# Side-chain changes in a minibinder against a viral HNH domain-containing protein

The starting design was an 82-residue, four-helix minibinder directed at an HNH domain-containing protein from Ermolyevavirinae. All structures and binding effects described here were computed, not measured.

Target sequence: MDAAKRKREREKRDLGMAPSTARDRLMKKLVFSHIQSRGIVCHHCGKEMTVDTFSIEHIKPWRGEPNAAELYFDLDNVTYSHRSCNYKFTRQNGY

Starting binder sequence: QASSEDFKELLKKMLKVAAAYDEGFLENFDDEDVIEALFDFFSGDDDDDDDGWLTEWFAGYFKALVSSSKGNPAARKLLRSL

Predicted structure:
Amino acid sequence: MDAAKRKREREKRDLGMAPSTARDRLMKKLVFSHIQSRGIVCHHCGKEMTVDTFSIEHIKPWRGEPNAAELYFDLDNVTYSHRSCNYKFTRQNGY
Amino acid sequence: QASSEDFKELLKKMLKVAAAYDEGFLENFDDEDVIEALFDFFSGDDDDDDDGWLTEWFAGYFKALVSSSKGNPAARKLLRSL
């Protein structure tokens, strides 16, 4: 018996999408509401973001650094940006 | 614009969302069983496409935070501040 699969199929039918998709959309709305309420703009270009364009990134990349954990968990090293701006920055710096 | 207090407030909000799923998160968030439940909440079910980058980001962040907290002062300091 696969009760978990039947439950997920029922939830998918009720939501009109997979439950994981619905959860991600809810999370995007919650995080963007936080960004918007604080007037936060893209770290790279300084322009407004939307619920569909924002991302979260580390200002200084942590991969390969001797102090990677310090960089990863430093709250001053986490920011918000457009996904496109983040991608462009990452390519320019080899990450 | 963005600051460490902004991101910390976001982390606290995400913990409160997870606590609505599991009553013990706010009291025992450094407990591995509680953090595993948090990871499961954010990761969701795996029966659809490659959506969920944001939930996966938070799940990974919190899992890394707890798993690193014993051996890393920065991780432990952050965990205690939440």
């Amino acid at each position: 018996m696969d009760a978990a699969k039947r439950k997920r199929e029922r939830e998918k039918r009720d939501l009109g999408m997979a439950p994981s998709t619905a959860r991600d959309r809810l999370m995007k709305k919650l995080v963007f509401s936080h960004i918007q309420s604080r007037g936060i703009v893209c770290h790279h270009c300084g322009k407004e973001m939307t619920v569909d364009t924002f991302s979260i990134e580390h200002i200084k990349p942590w991969r390969g650094e001797p102090n990677a954990a310090e960089l990863y968990f430093d709250l001053d090293n986490v920011t918000y940006s457009h996904r496109s701006c983040n991608y462009k920055f990452t390519r320019q710096n080899g990450y | 614009q963005a600051s460490s207090e902004d991101f910390k407030e976001l982390l606290k909000k995400m913990l409160k969302v997870a606590a609505a799923y599991d009553e013990g998160f706010l009291e025992n968030f450094d407990d591995e069983d509680v953090i595993e439940a948090l990871f499961d909440f954010f990761s969701g079910d795996d029966d659809d496409d490659d959506d969920g980058w944001l939930t996966e980001w938070f799940a990974g962040y919190f899992k890394a935070l707890v798993s690193s907290s014993k051996g890393n002062p920065a991780a432990r300091k952050l965990l205690r501040s939440l």

Binder helix 1 lay against target V31, H34, L75, V78 and Y80. Helix 3 ran from target D24 and M27 past I56 to Y72 and F73, where helix 4 joined it. Helix 2 touched target R23 and M27, and an acidic binder loop reached target R8. Each new design was built on, and compared with, the best so far, termed the incumbent.

## L65F

Within the binder, the L65F change decreased predicted affinity for the target. The leucine in helix 3 had packed against target F73, and the variant could not be placed reliably. An aromatic ring may have been too bulky here.

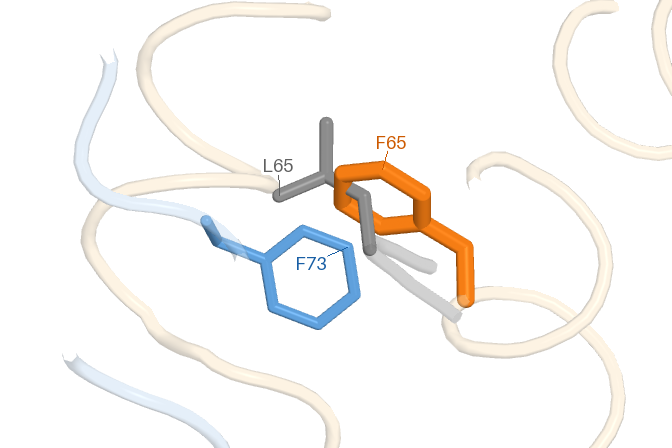
Binder L65F beside target F73, with the old side chain gray, the new one orange and target residues blue. Only one of the repeated predictions is pictured each time, with dashes for its possible hydrogen bonds; the text follows the consensus of the predictions, so the two can differ.

## K8R, E9K, D45E and D51N

In binding terms, the K8R, E9K, D45E and D51N variant was predicted to be impaired. Binder K8 had contacted target L75, and binder D45 lay against target R8, near the like-charged E11. The other two positions were peripheral. Without a dependable pose, the loss could not be traced to any one change.

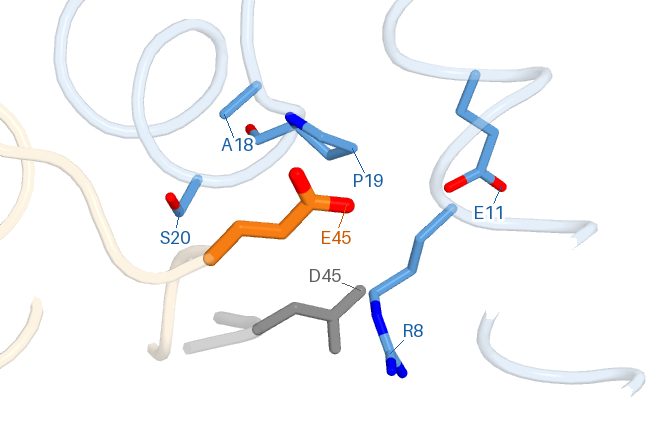
Binder D45E, overlaid on the earlier pose, near target R8 and E11.

## L54Q

L54Q rendered the binder far less potent than the incumbent in the prediction. This helix 3 leucine had rested on target M27, K28, V31 and F54. No convincing pose emerged, plausibly because a polar amide is costly to bury against a largely nonpolar patch.

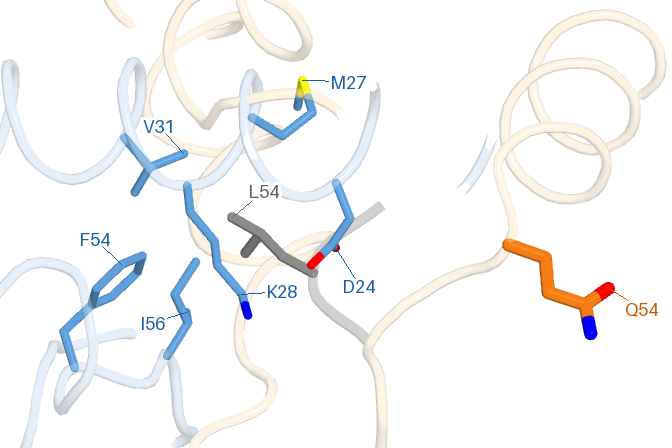
Binder L54Q, overlaid on the earlier pose, among target M27, K28, V31 and F54.

## S4A and S68F

For the S4A and S68F variant, predicted binding improved, and it became the incumbent. Alanine in helix 1 stayed against target L75 and D76 but lacked the serine's hydrogen bonds to D76. Binder F68, like the serine before it, met target F73. Greater nonpolar coverage of that ring or alanine's preference for helices may have helped, but neither change was tested alone.

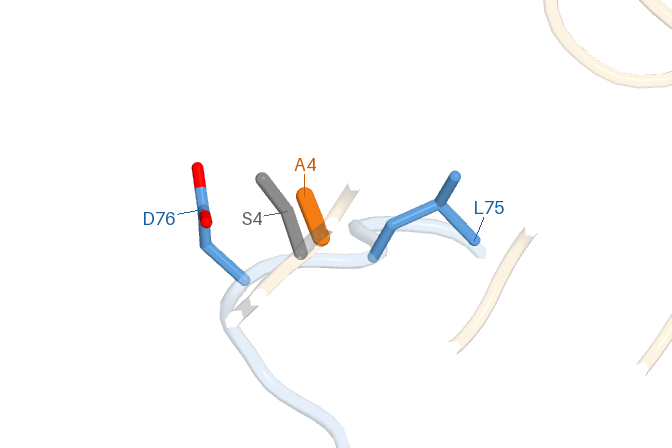
Binder S4A beside target L75 and D76.

## F7K, L10A, F42N and L78Y

Together, F7K, L10A, F42N and L78Y sharply decreased predicted affinity and left no reliable pose. Binder F7 had covered target L75 and V78, while L10 met target V31, H34 and Y80. Binder F42 and L78 had touched target M27 and F73, respectively. Disturbing so much hydrophobic packing at once probably explained the loss.

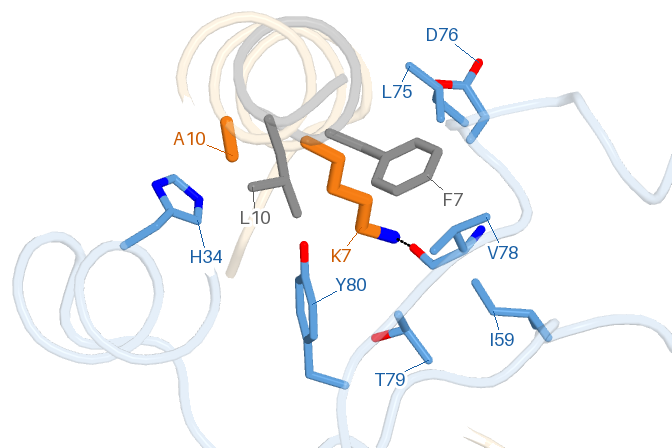
Binder F7K and L10A near target H34, L75, V78 and Y80.

## S3V, A4R, F42M and A75W

Binding by the S3V, A4R, F42M and A75W variant was predicted to be severely impaired. Binder A4 had sat against target L75 and D76, and binder A75 against target F73. Large replacements may have crowded these sites, although the lack of a credible pose left this uncertain. Binder F42M also altered the residue facing target M27.

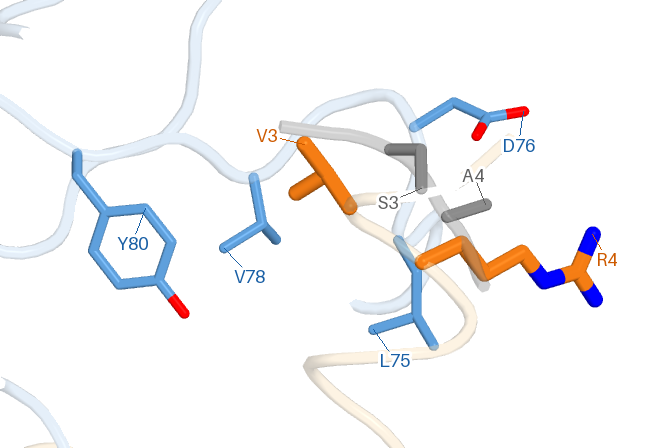
Binder A4R and S3V near target L75 and D76.

## A2P, D48G, G52S and W57F

A2P, D48G, G52S and W57F left the binder about as potent as the incumbent in the prediction, and were not adopted. Binder P2 still contacted target I40 and Y80, and the smaller ring of binder F57 still reached target I56. Binder G48 lost the aspartate's hydrogen bond to target S20, apparently at little net cost.

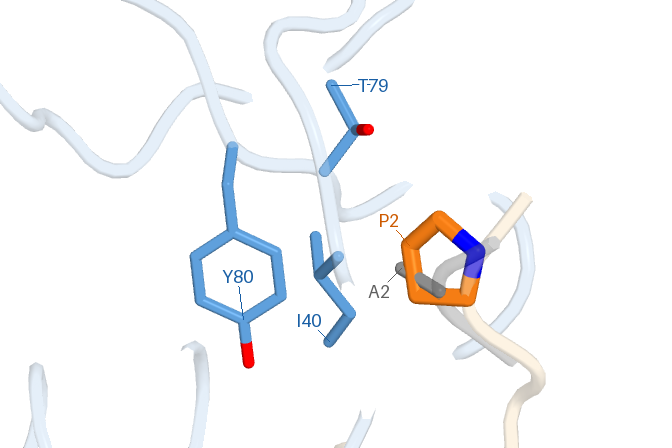
Binder A2P beside target I40 and Y80.

## F41E, G44Y, W57Y and L78Q

For the F41E, G44Y, W57Y and L78Q variant, predicted binding deteriorated greatly, and no pose was trustworthy. Binder F41 had lain against target R23, W57 against target I56, and L78 against target F73 and L75. Charged or polar replacements may have weakened this packing or the binder's own fold.

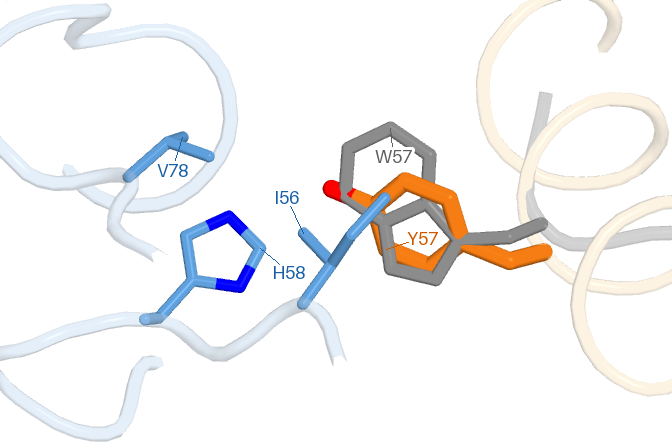
Binder W57Y near target I56, H58 and V78.

## F7N

The F7N change increased the binder's predicted affinity and was carried forward. Phenylalanine had offered only packing against target L75 and V78. Asparagine kept those contacts, reached target Y80, and formed hydrogen bonds to Y80 and the backbone of L75 and V78. Its smaller size, its amide or both may have suited this partly polar site.

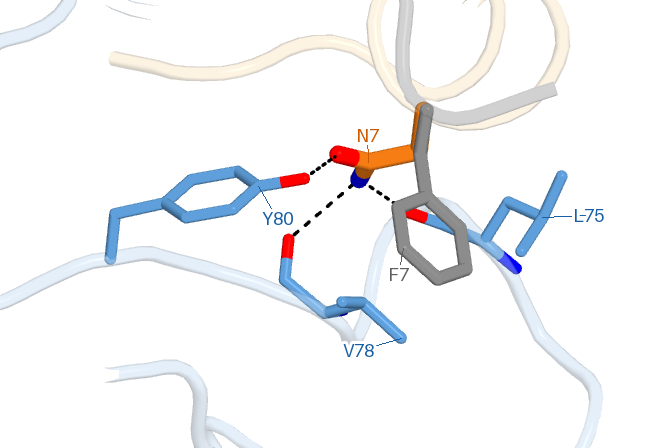
Binder F7N among target L75, V78 and Y80.

## Q1Y and G52I

Binding by the Q1Y and G52I variant was predicted to be essentially unchanged. Both binder positions had only grazed the target. The tyrosine now rested on target H43 and the isoleucine on target S20 and D24, but this extra peripheral contact did not displace the incumbent.

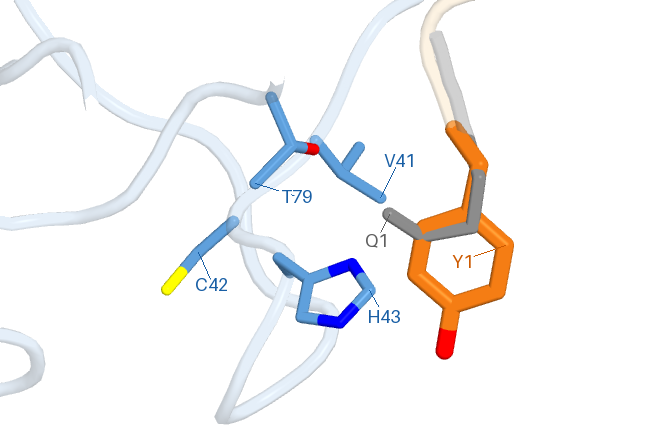
Binder Q1Y near target V41, C42, H43 and T79.

## L65W

L65W made the binder far less potent than the incumbent in the prediction. Tryptophan still touched target F73, but neighboring binder A64 lost contact with that ring, and binder Y61 bonded differently to target Y72. Taken with L65F, this suggested that position 65 had too little room for an aromatic side chain.

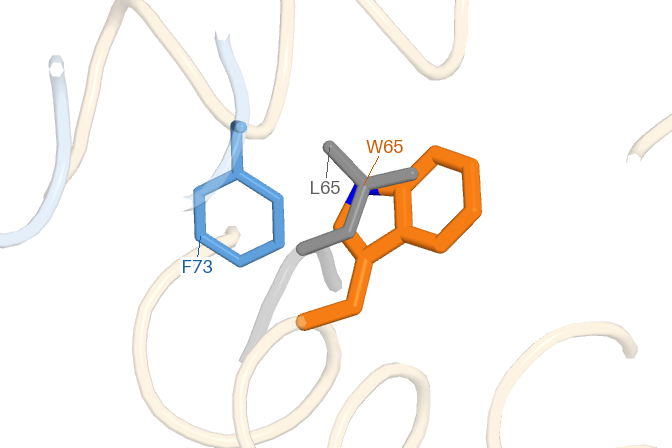
Binder L65W beside target F73.

## N7I

For the N7I variant, predicted binding remained about the same. Isoleucine packed against target L75, V78 and Y80 without the asparagine's hydrogen bonds, while binder D6 gained bonds to target H34 and Y80. The amide therefore seemed dispensable, and moderate size may have mattered more. The incumbent kept N7.

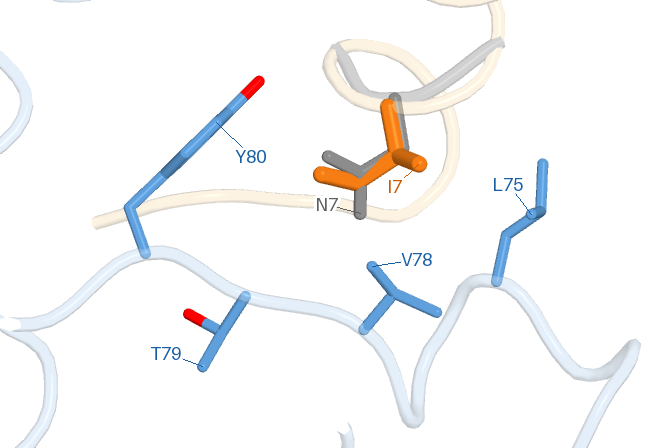
Binder N7I among target L75, V78 and Y80.

## S3N and N7G

The paired S3N and N7G changes decreased predicted affinity. Binder position 3 stayed marginal, whereas glycine at position 7 lost the hydrogen bonds and nearly all the packing around target L75, V78 and Y80. An unfilled site and a more flexible helix were likely causes, although N7G was not tested alone.

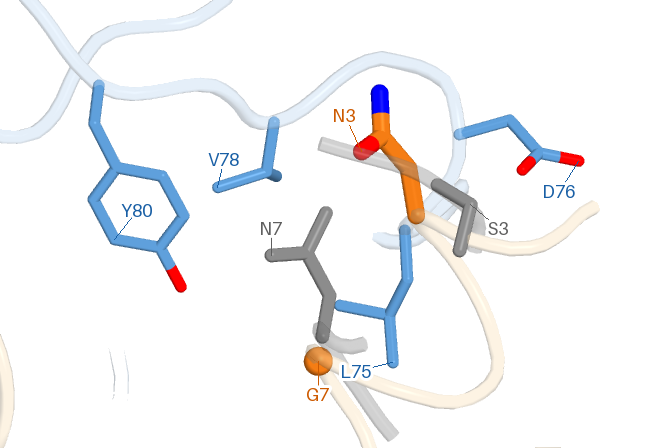
Binder N7G and S3N near target L75, D76, V78 and Y80.

## D49S, G52S, L54V and N72S

The D49S, G52S, L54V and N72S variant showed improved predicted binding and became the incumbent. Binder V54 kept nonpolar contact with target M27, K28 and V31 but no longer reached target F54 or I56. The new serines made little or no contact. Meanwhile, binder D51 settled against target D24, R25 and K28, where its charge complemented the basic pair. This shift may have contributed, but no single change could be credited.

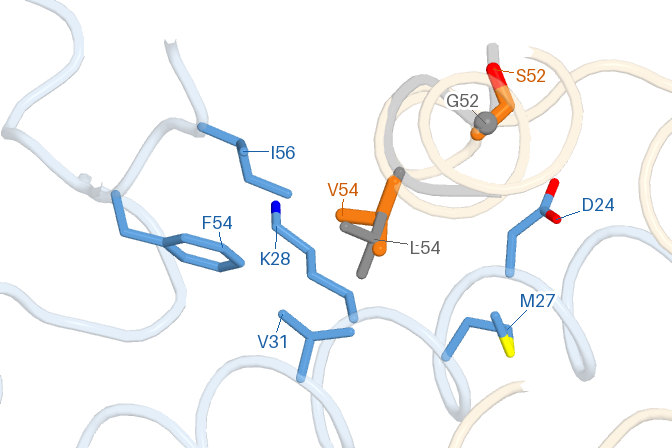
Binder L54V and G52S near target D24, M27, K28 and V31.

## D45G, D47E, W53D and A74N

D45G, D47E, W53D and A74N rendered the binder less potent than the incumbent in the prediction. Binder D53 formed a salt bridge with target R83 but gave up the tryptophan's packing on target F54, S55 and I56. The bridge from binder D45 to target R8 disappeared, as did the packing of binder D51, and binder N74 only brushed target E70. The new ion pair apparently could not offset these losses.

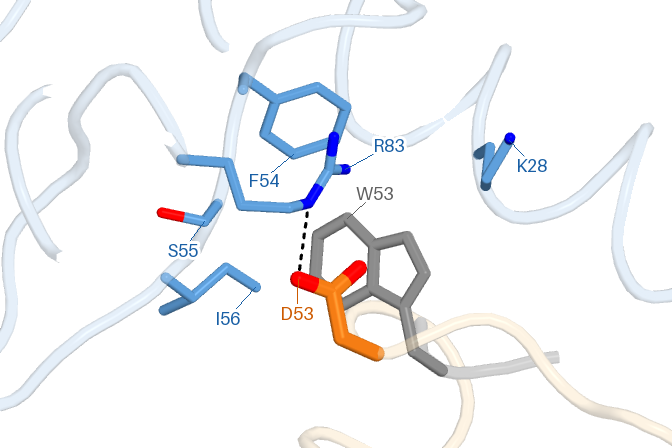
Binder W53D near target F54, S55, I56 and R83.

## G60S

For the G60S variant, predicted binding was largely unchanged, and the incumbent stood. Both glycine and serine at this helix 3 position only skimmed target Y72, consistent with a minor role in the interface.

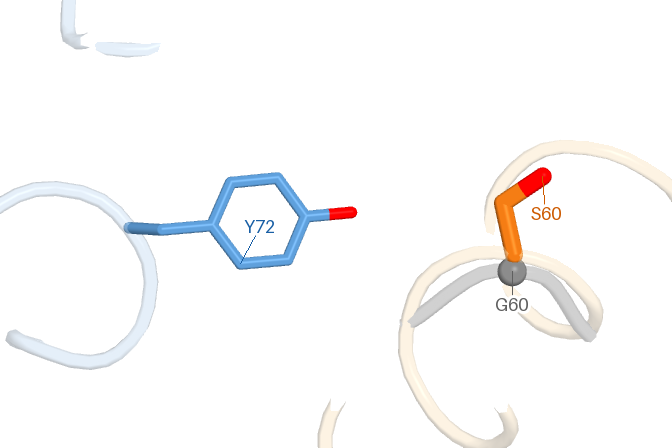
Binder G60S near target Y72.

## The final design and the target's preferences

The best design carried S4A, F7N, D49S, G52S, L54V, S68F and N72S. It had a confidently modeled interface and was predicted to bind far better than the starting design.

Final binder sequence: QASAEDNKELLKKMLKVAAAYDEGFLENFDDEDVIEALFDFFSGDDDDSDDSWVTEWFAGYFKALVSFSKGSPAARKLLRSL

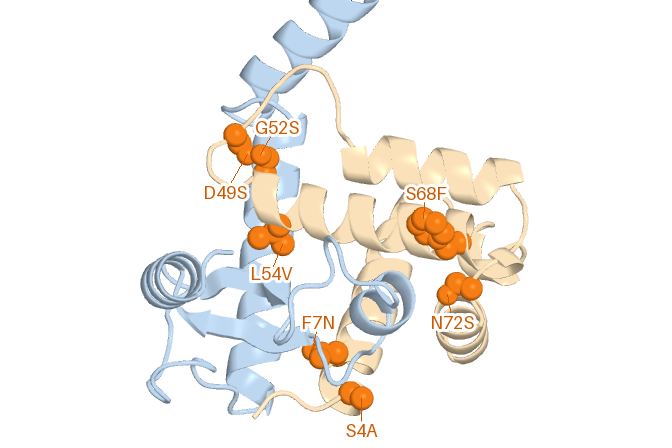
The final complex, with the target pale blue, the binder pale orange and side chains that differ from the start as orange spheres.

The predictions favored nonpolar coverage of the target's hydrophobic patches with side chains of suitable size. Target M27 and V31 were covered by binder L10, M14, F42, V54 and F58, with leucine or valine suiting position 54. Target I56 lay against the aromatic binder residues W53, W57 and F58. Target F73 was surrounded by binder Y61, A64, L65, F68, A75 and L78. The site at target L75, V78 and Y80 favored a medium-sized residue at binder position 7, either asparagine or isoleucine. At the edges, acidic binder residues D6, D45 and D51 paired with target R38, R8 and R25/K28, respectively.

The clearest features to avoid were aromatic residues at binder position 65 and glutamine at 54. Evidence from combined changes also argued against glycine at 7, bulky residues at 4 and 75, and polar replacements at 41, 42, 53 and 78. Extra peripheral contacts or a new salt bridge did not by themselves ensure better predicted binding.